A nanobody against an archaeal sirohydrochlorin cobaltochelatase

Our target is sirohydrochlorin cobaltochelatase from Archaea, an enzyme that inserts cobalt into a precursor of vitamin B12. The sequence here may be only part of it.

Target sequence: MKRGFLLIDRGSREREASEELEIICNAVKAKGDYVFTEYCFLEVEPPYIEDGIAKCLKQDIDHLTIVPYFLYTG

Starting nanobody, numbered sequentially along the chain: QVQLQESGGGLVQAGGSLRLSCAASGTILSSEVMGWYRQAPGKERELVAGITSSGRLYYADSVKGRFTISRDNAKNTVYLQMNSLKPEDTAVYYCAVLKMPYGPPFDARFYWGQGTQVTVSS

Predicted structure:
């Protein structure tokens, strides 16, 4: 079974948001449970949710775990 | 359980047209993220066209301007209109749904049809 990971956060006018999400995605991929990791934003800046889903459609995966990071503290 | 059935494939001469249909049971396609894929012998399966739940459209560069994806909500059916067909469009065409979750656990799954053969002769 090939699994993908899609992290969703709120957008920010600060570049730190994308850098944080990249770090998380890299750490998640390094654990070896996911063959594909990607992030996107609900609003403000690209890539948006629809962009993230479009990229997932192009991947050879069977399942996609979606993490709405904006719903969590920490 | 989501079940998908493709139809409309066949043999057609270059320059011709075909319309593929994907009928679904076990889900309402108008609220799903779905795509048409194709796989030619010896090649990897590729996304040809897609439509998101909001209606946003995606096309592979190789088919832009020639192929059109659409939905018929009354029939719970998605179509791929293929115009100006070329021999390189020859492949098995699959429809697929990426079934989005409604809550925890947030796992989306792909569901696939059986495929329909499209053969474009020169």
């Amino acid at each position: 079974m090939k699994r993908g990971f899609l992290l969703i956060d709120r957008g920010s006018r600060e570049r730190e948001a994308s850098e944080e999400l990249e770090i998380i995605c890299n750490a998640v991929k390094a654990k070896g449970d996911y063959v594909f990791t990607e992030y996107c934003f609900l609003e403000v800046e690209p890539p948006y949710i629809e962009d993230g889903i479009a990229k997932c459609l192009k991947q050879d995966i069977d399942h996609l775990t979606i993490v709405p990071y904006f719903l969590y503290t920490g | 359980q989501v079940q998908l059935q493709e139809s409309g494939g066949g043999l057609v001469q270059a320059g011709g047209s075909l319309r593929l249909s994907c009928a679904a049971s076990g889900t309402i396609l108008s609220s799903e993220v779905m795509g048409w894929y194709r796989q030619a012998p010896g090649k990897e399966r590729e996304l040809v066209a897609g439509i998101t739940s909001s209606g946003r459209l995606y096309y592979a560069d190789s088919v832009k301007g020639r192929f059109t994806i659409s939905r018929d909500n009354a029939k719970n059916t998605v179509y791929l209109q293929m115009n100006s067909l070329k021999p390189e469009d020859t492949a098995v065409y699959y429809c697929a749904v990426l079934k989005m979750p409604y809550g925890p656990p947030f796992d989306a799954r792909f569901y696939w049809g059986q495929g329909t053969q499209v053969t474009v002769s020169s």

The site on the target runs from a helix bearing Glu50, Asp51, Ile53, Ala54, Leu57 and Lys58, through a loop containing Asp60, Ile61 and Asp62, into a strand from His63 to Pro68. The nanobody meets the helix with CDR1, CDR2 and its framework, and lays CDR3 along the strand.

All structures here are computed, and every gain or loss in binding reflects how a structure prediction model rates the interface, with nothing measured. Each round alters the best design so far, which we call the reference.

We begin with V33L/S54D/A108Y. The nanobody's Val33 rests on the target's Ile53 and Leu57, its Ser54 hydrogen bonds to Glu50, and its Ala108 pairs backbones with Leu64. The variant is predicted to bind more weakly, and has no reliable placement on the target. An aspartate facing a glutamate may be repelled, and the larger side chains may crowd, but we cannot separate these effects.

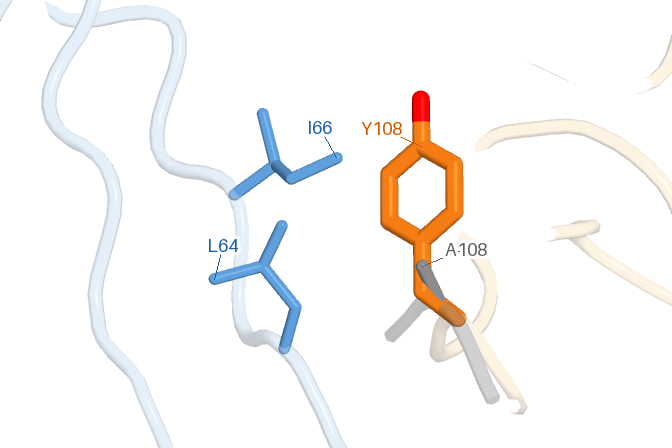
A108Y near the target's Leu64 and Ile66, with the variant laid onto the earlier pose, the old side chain gray, the new one orange and target residues blue. In every panel, a dashed line is a polar contact in that particular model; the text goes by what most predictions agree on, which may be fewer bonds.

Next, R109T replaces a CDR3 arginine lying against the target's His63. This is predicted to be neutral, so the reference stays. Threonine only grazes Asp62 and His63, suggesting that the arginine's contact contributes little.

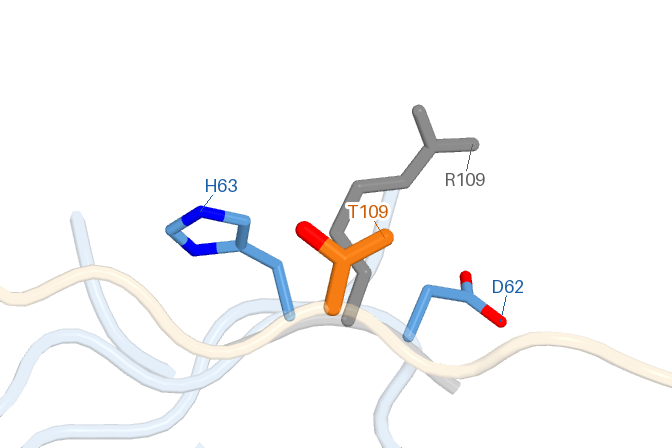
R109T beside the target's Asp62 and His63.

Y58K changes a CDR2 tyrosine with no consistent target contact. The variant scores below the reference, and its pose is uncertain. The contacts offer no explanation, though a positive charge might be unwelcome near the target's own Lys58.

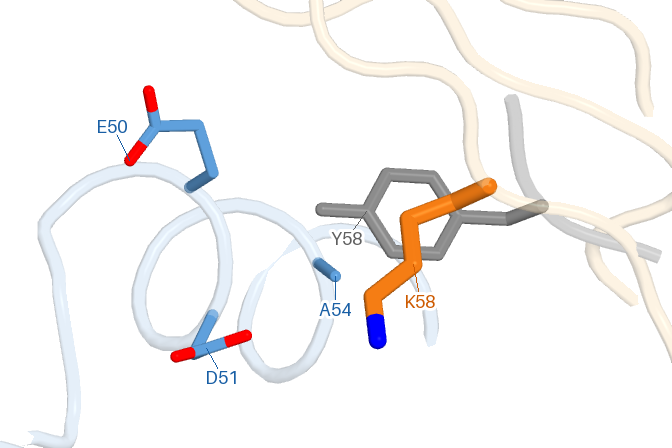
Y58K with the target's Glu50, Asp51 and Ala54.

With T52F, we replace a CDR2 threonine that touches and hydrogen bonds to the target's Glu50. The change is predicted to be beneficial, and it enters the reference. Phenylalanine gives up the hydrogen bond but lies across Glu50, Ile53 and Ala54. Covering this largely nonpolar face of the helix is probably worth more than one polar contact.

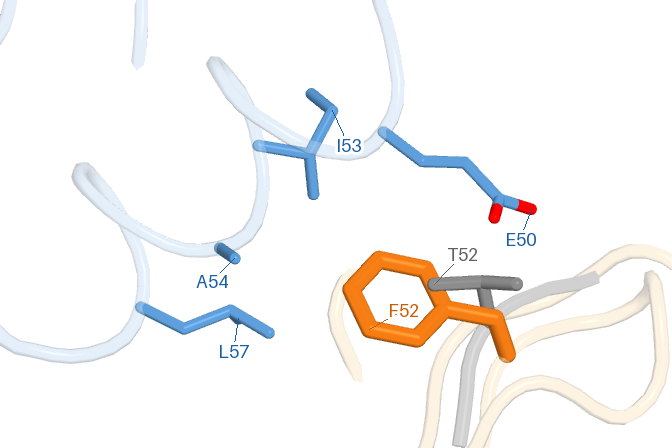
T52F with the target's Glu50, Ile53, Ala54 and Leu57.

F110S concerns a CDR3 ring that nestles against the target's Leu57, Ile61 and Asp62, while its backbone bonds to that of Asp62. Predicted binding weakens. Serine keeps the backbone pairing and adds a hydrogen bond to the backbone of Ile61, but loses the packing on Leu57 and Ile61. That hydrophobic contact appears to be what matters.

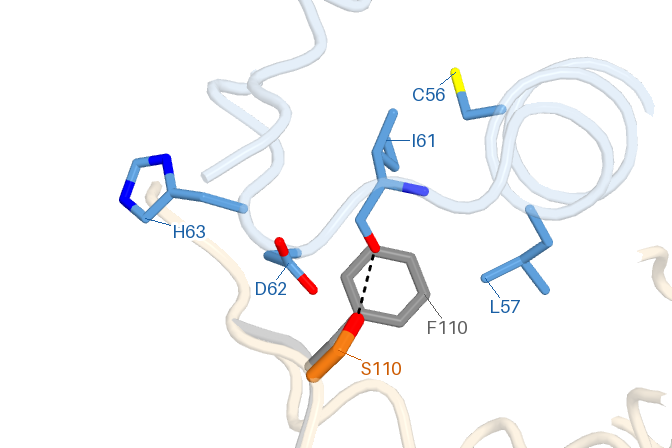
F110S among the target's Leu57, Ile61, Asp62 and His63.

S54R changes the serine that hydrogen bonds to the target's Glu50. It is predicted to be strongly deleterious, leaving no dependable pose. Although arginine complements glutamate in charge, this spot may have room only for a small hydroxyl side chain.

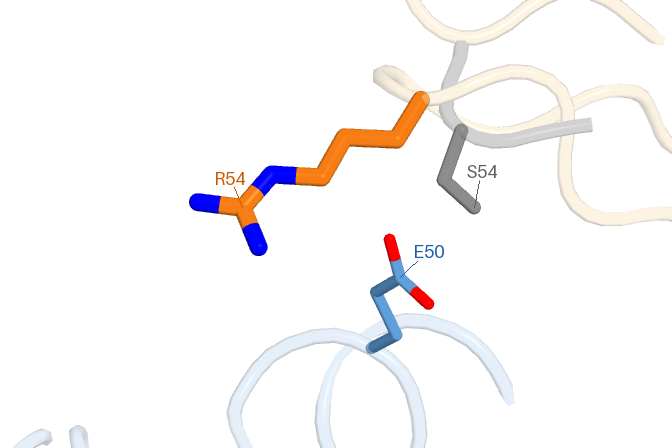
S54R beside the target's Glu50.

Now consider R56Y/F106W/D107N/R109Y. The nanobody's Arg56 forms a salt bridge with the target's Asp51, its Phe106 pairs backbones with Ile66 and covers Ile66 and Pro68, its Asp107 bonds to Thr65, and its Arg109 bonds to His63. The combination scores below the reference, with no trustworthy placement. Losing the salt bridge could contribute, but no single change can be blamed.

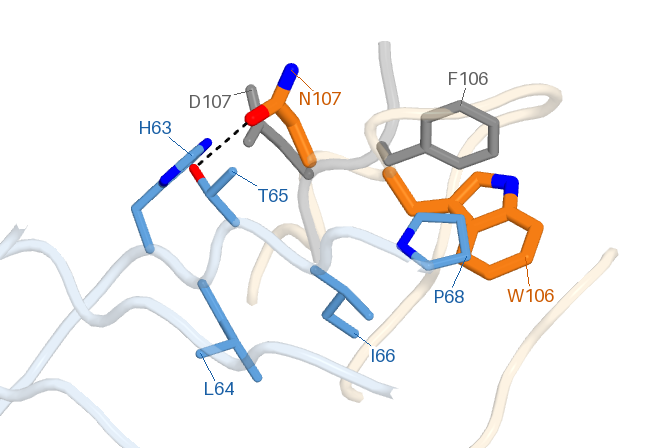
F106W and D107N along the target's strand from His63 to Pro68.

In S54R/P101H/F106Y/R109H, the outgoing serine bonds to the target's Glu50, the proline and phenylalanine both touch Ile66, and the arginine meets His63. This variant is predicted to bind more weakly, and its pose is unresolved. S54R, unfavorable alone, is the likely suspect, so we learn little about the others.

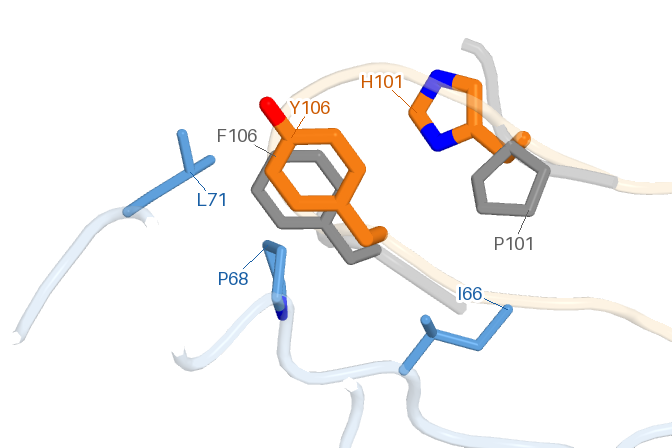
F106Y and P101H near the target's Ile66, Pro68 and Leu71.

F52L revisits the ring covering the target's Glu50, Ile53 and Ala54. It scores about level with the reference, and phenylalanine stays. Leucine packs only on Glu50, while elsewhere the nanobody's Arg45 gains a salt bridge with Asp62. An aromatic ring seems dispensable here, though that shift may be compensating.

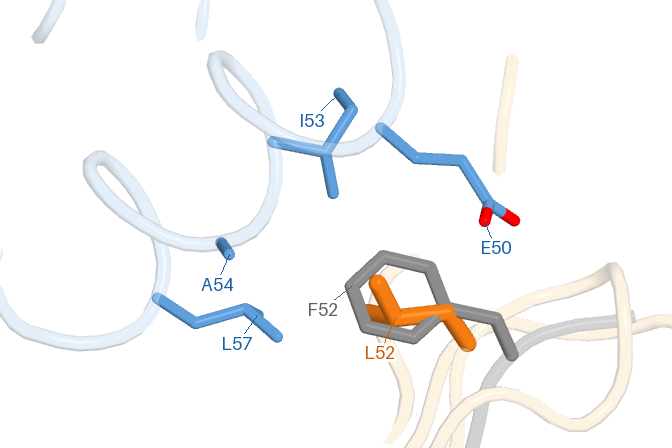
F52L with the target's Glu50, Ile53, Ala54 and Leu57.

Then comes S54R/M100L/F106I/A108I. Besides the serine at the target's Glu50, it replaces a methionine on Ile53 and Ile66, and the two residues pairing backbones with Ile66 and Leu64. The result falls far below the reference, without a credible pose. S54R alone could account for that, leaving its companions unjudged.

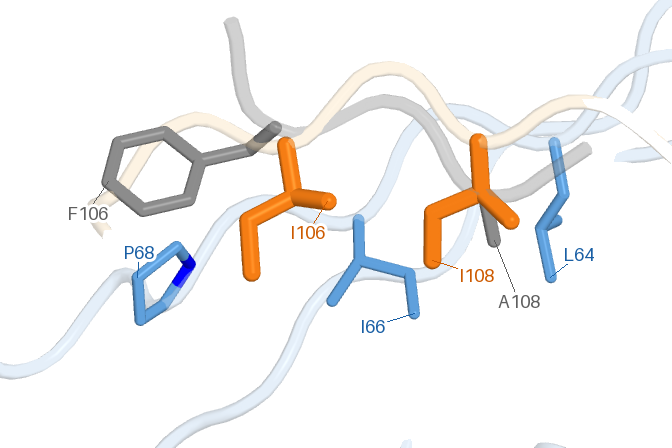
F106I and A108I near the target's Leu64, Ile66 and Pro68.

V33T puts a hydroxyl on the CDR1 residue touching the target's Leu57. Predicted binding is essentially unchanged, and we keep valine. Threonine makes the same contact, probably because it has nearly the same branched shape.

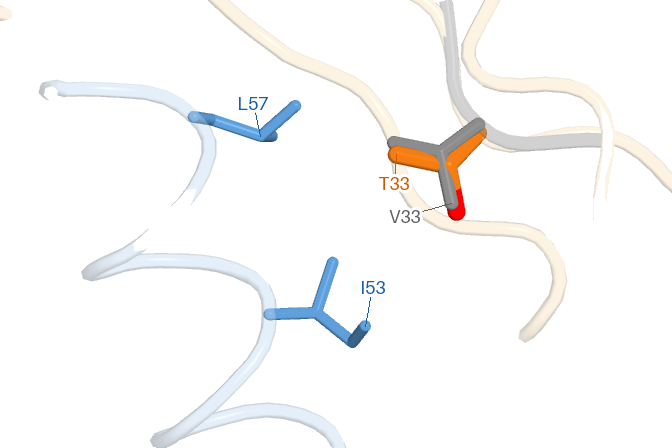
V33T beside the target's Ile53 and Leu57.

M100P/D107S/R109Y alters three CDR3 residues: the methionine on the target's Ile53 and Ile66, the aspartate bonded to Thr65, and the arginine bonded to His63. Together they are predicted to be deleterious. Proline makes no lasting contact, serine bonds to His63 instead of Thr65, and tyrosine leans on His63. These contacts do not single out a cause.

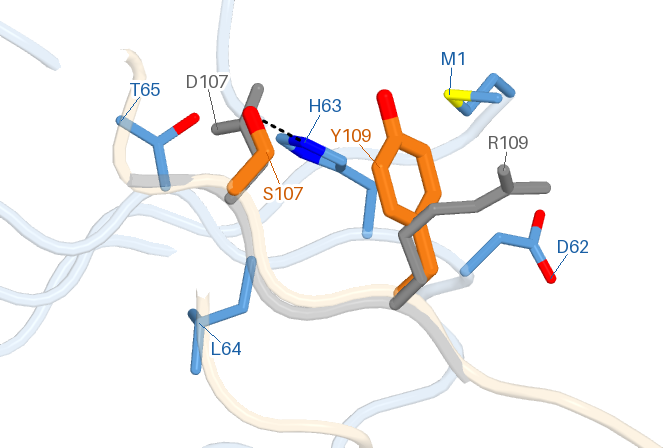
D107S and R109Y near the target's Asp62, His63, Leu64 and Thr65.

R56Y, now alone, changes the arginine that lies on the target's Glu50 and forms a salt bridge with Asp51. The model expects weaker binding. Tyrosine still touches Glu50 and hydrogen bonds to Asp51, but this acidic patch probably prefers a positive charge. Farther away, the nanobody's Phe110 also loses its backbone bond to Asp62.

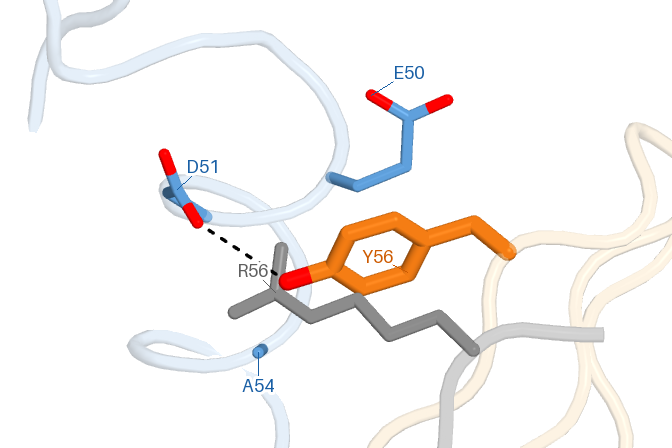
R56Y with the target's Glu50, Asp51 and Ala54.

We turn to Y58V/F106I/R109Y. In the current reference, the tyrosine touches the target's Lys58, the phenylalanine covers Ile66 and Pro68, and the arginine bonds to His63. This variant is predicted to bind more tightly and becomes the reference. Valine only brushes the helix, isoleucine keeps the backbone pairing and packing with Ile66, and the new tyrosine rests on His63. The nanobody's Arg45 gains a salt bridge with Asp62, and its Asp107 switches from Thr65 to His63. The interface may be settling differently, but no one change can take the credit.

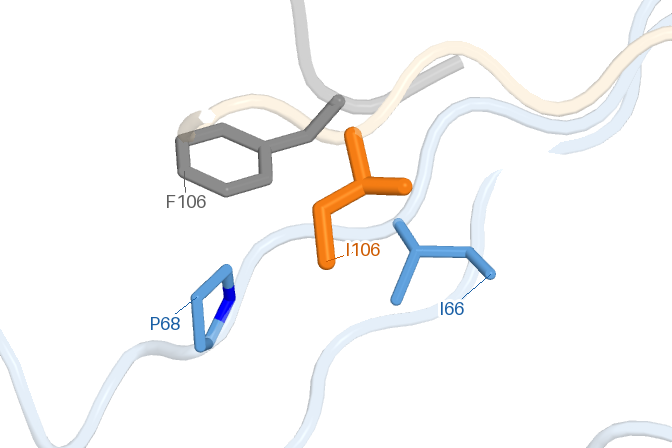
F106I beside the target's Ile66 and Pro68.

F52R/I106L/F110K replaces the ring on the target's helix from Glu50 to Leu57, the isoleucine on Ile66, and the ring on Leu57, Ile61 and Asp62. Predicted binding drops sharply, and no convincing pose remains. Putting charges on two largely hydrophobic patches is a plausible cause, even with acidic residues nearby.

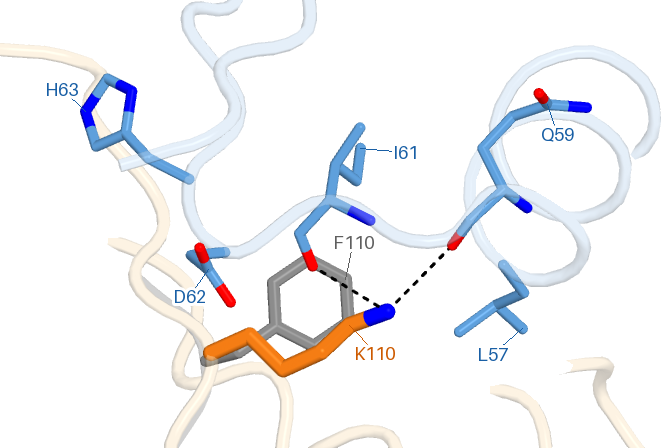
F110K among the target's Leu57, Gln59, Ile61, Asp62 and His63.

In S53G/P101Y/P105I/D107S, only the aspartate starts with a steady contact, bonding to the target's His63. The set scores above the reference, and we carry it all forward. Glycine and tyrosine have no steady contacts either, isoleucine lightly touches Thr65, Ile66 and Val67, and serine sits on His63. The nanobody's Pro104 gains a backbone hydrogen bond to Tyr72. Replacing two prolines may let CDR3 follow the strand better, though nothing isolates that effect.

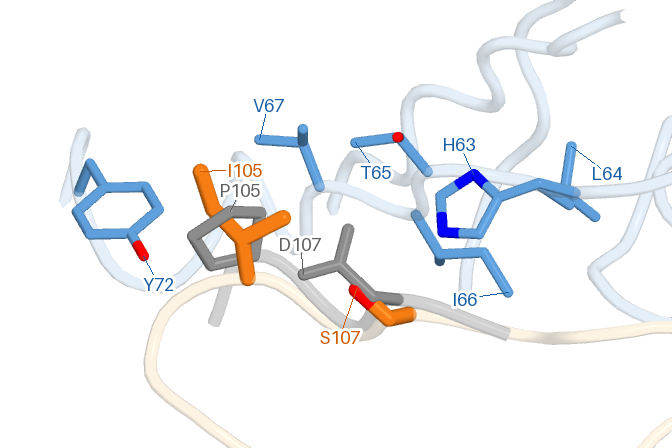
D107S and P105I with the target's His63 to Val67 and Tyr72.

P104W/I106Q/S107R changes the proline bonded to the target's Tyr72, the isoleucine on Ile66 and the serine on His63. It is predicted to be deleterious. Tryptophan loses the bond to Tyr72, while glutamine and arginine keep their predecessors' partners. The nanobody's Arg45 also loses its salt bridge with Asp62. Either loss could matter, as could a polar side chain against Ile66.

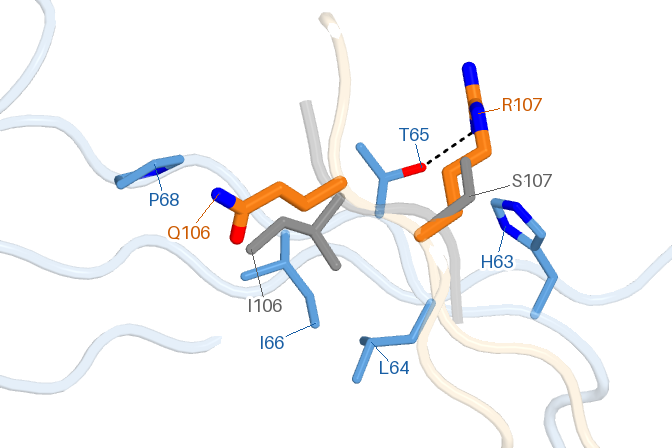
I106Q and S107R along the target's strand from His63 to Pro68.

M100P by itself replaces a methionine that now touches only the target's Ile66. It is predicted to be beneficial and joins the reference. Proline makes no steady contact, but the framework's Trp112 regains a hydrogen bond to Asp62. Proline may help hold the loop in shape. It appeared earlier in an unfavorable set, so its companions or the surrounding loop probably matter.

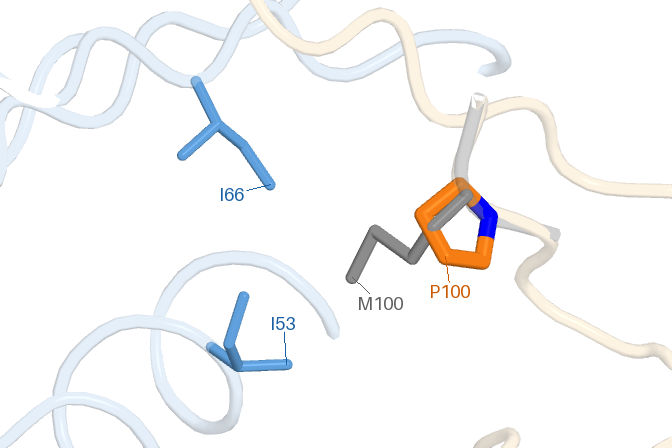
M100P near the target's Ile53 and Ile66.

I106L/Y109H/F110H alters the isoleucine on the target's Ile66, the tyrosine on His63, and the phenylalanine on Leu57, Ile61 and Asp62. It scores below the reference. The first two replacements keep their contacts, but histidine 110, like serine before it, trades packing on Leu57 and Ile61 for a hydrogen bond. That is a likely cost, alongside lost contacts with the target's Tyr72 and Val67.

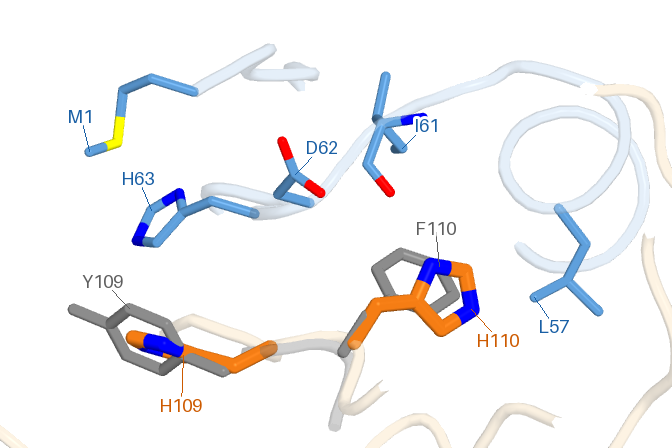
F110H and Y109H near the target's Leu57, Ile61, Asp62 and His63.

The best design therefore carries T52F/S53G/Y58V/M100P/P101Y/P105I/F106I/D107S/R109Y. It is predicted to bind far more tightly than the start, with a confidently modelled interface.

Final sequence: QVQLQESGGGLVQAGGSLRLSCAASGTILSSEVMGWYRQAPGKERELVAGIFGSGRLVYADSVKGRFTISRDNAKNTVYLQMNSLKPEDTAVYYCAVLKPYYGPIISAYFYWGQGTQVTVSS

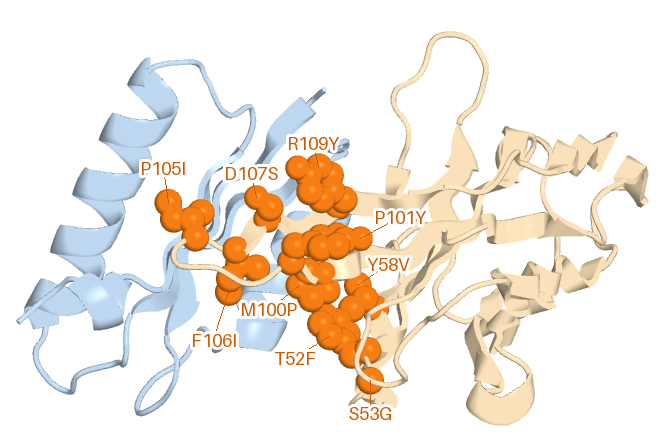
The whole final complex, with the target pale blue, the nanobody pale orange and the side chains that differ from the start as orange spheres.

So what does this target want? The predictions favor hydrophobic cover around its Leu57, with phenylalanine at nanobody position 110, phenylalanine or leucine at 52, and valine or the similarly shaped threonine at 33. At the helix's acidic end, they favor a small Ser54 facing the target's Glu50 and a positive Arg56 facing Asp51. The framework's Tyr37 and Leu47 also hold the helix, and its Arg45 meets the target's Asp60 and Asp62.

Along the strand, the favored design pairs the backbones of nanobody positions 106, 108 and 110 with the target's Ile66, Leu64 and Asp62, with a hydrophobic side chain at 106 and a small one at 108. Position 109 is tolerant, and prolines at 100 and 104 appear to suit this loop. The predictions argue against arginine at 54, lysine at 58, losing the charge at 56, and trading the hydrophobic packing at 110 for a polar contact.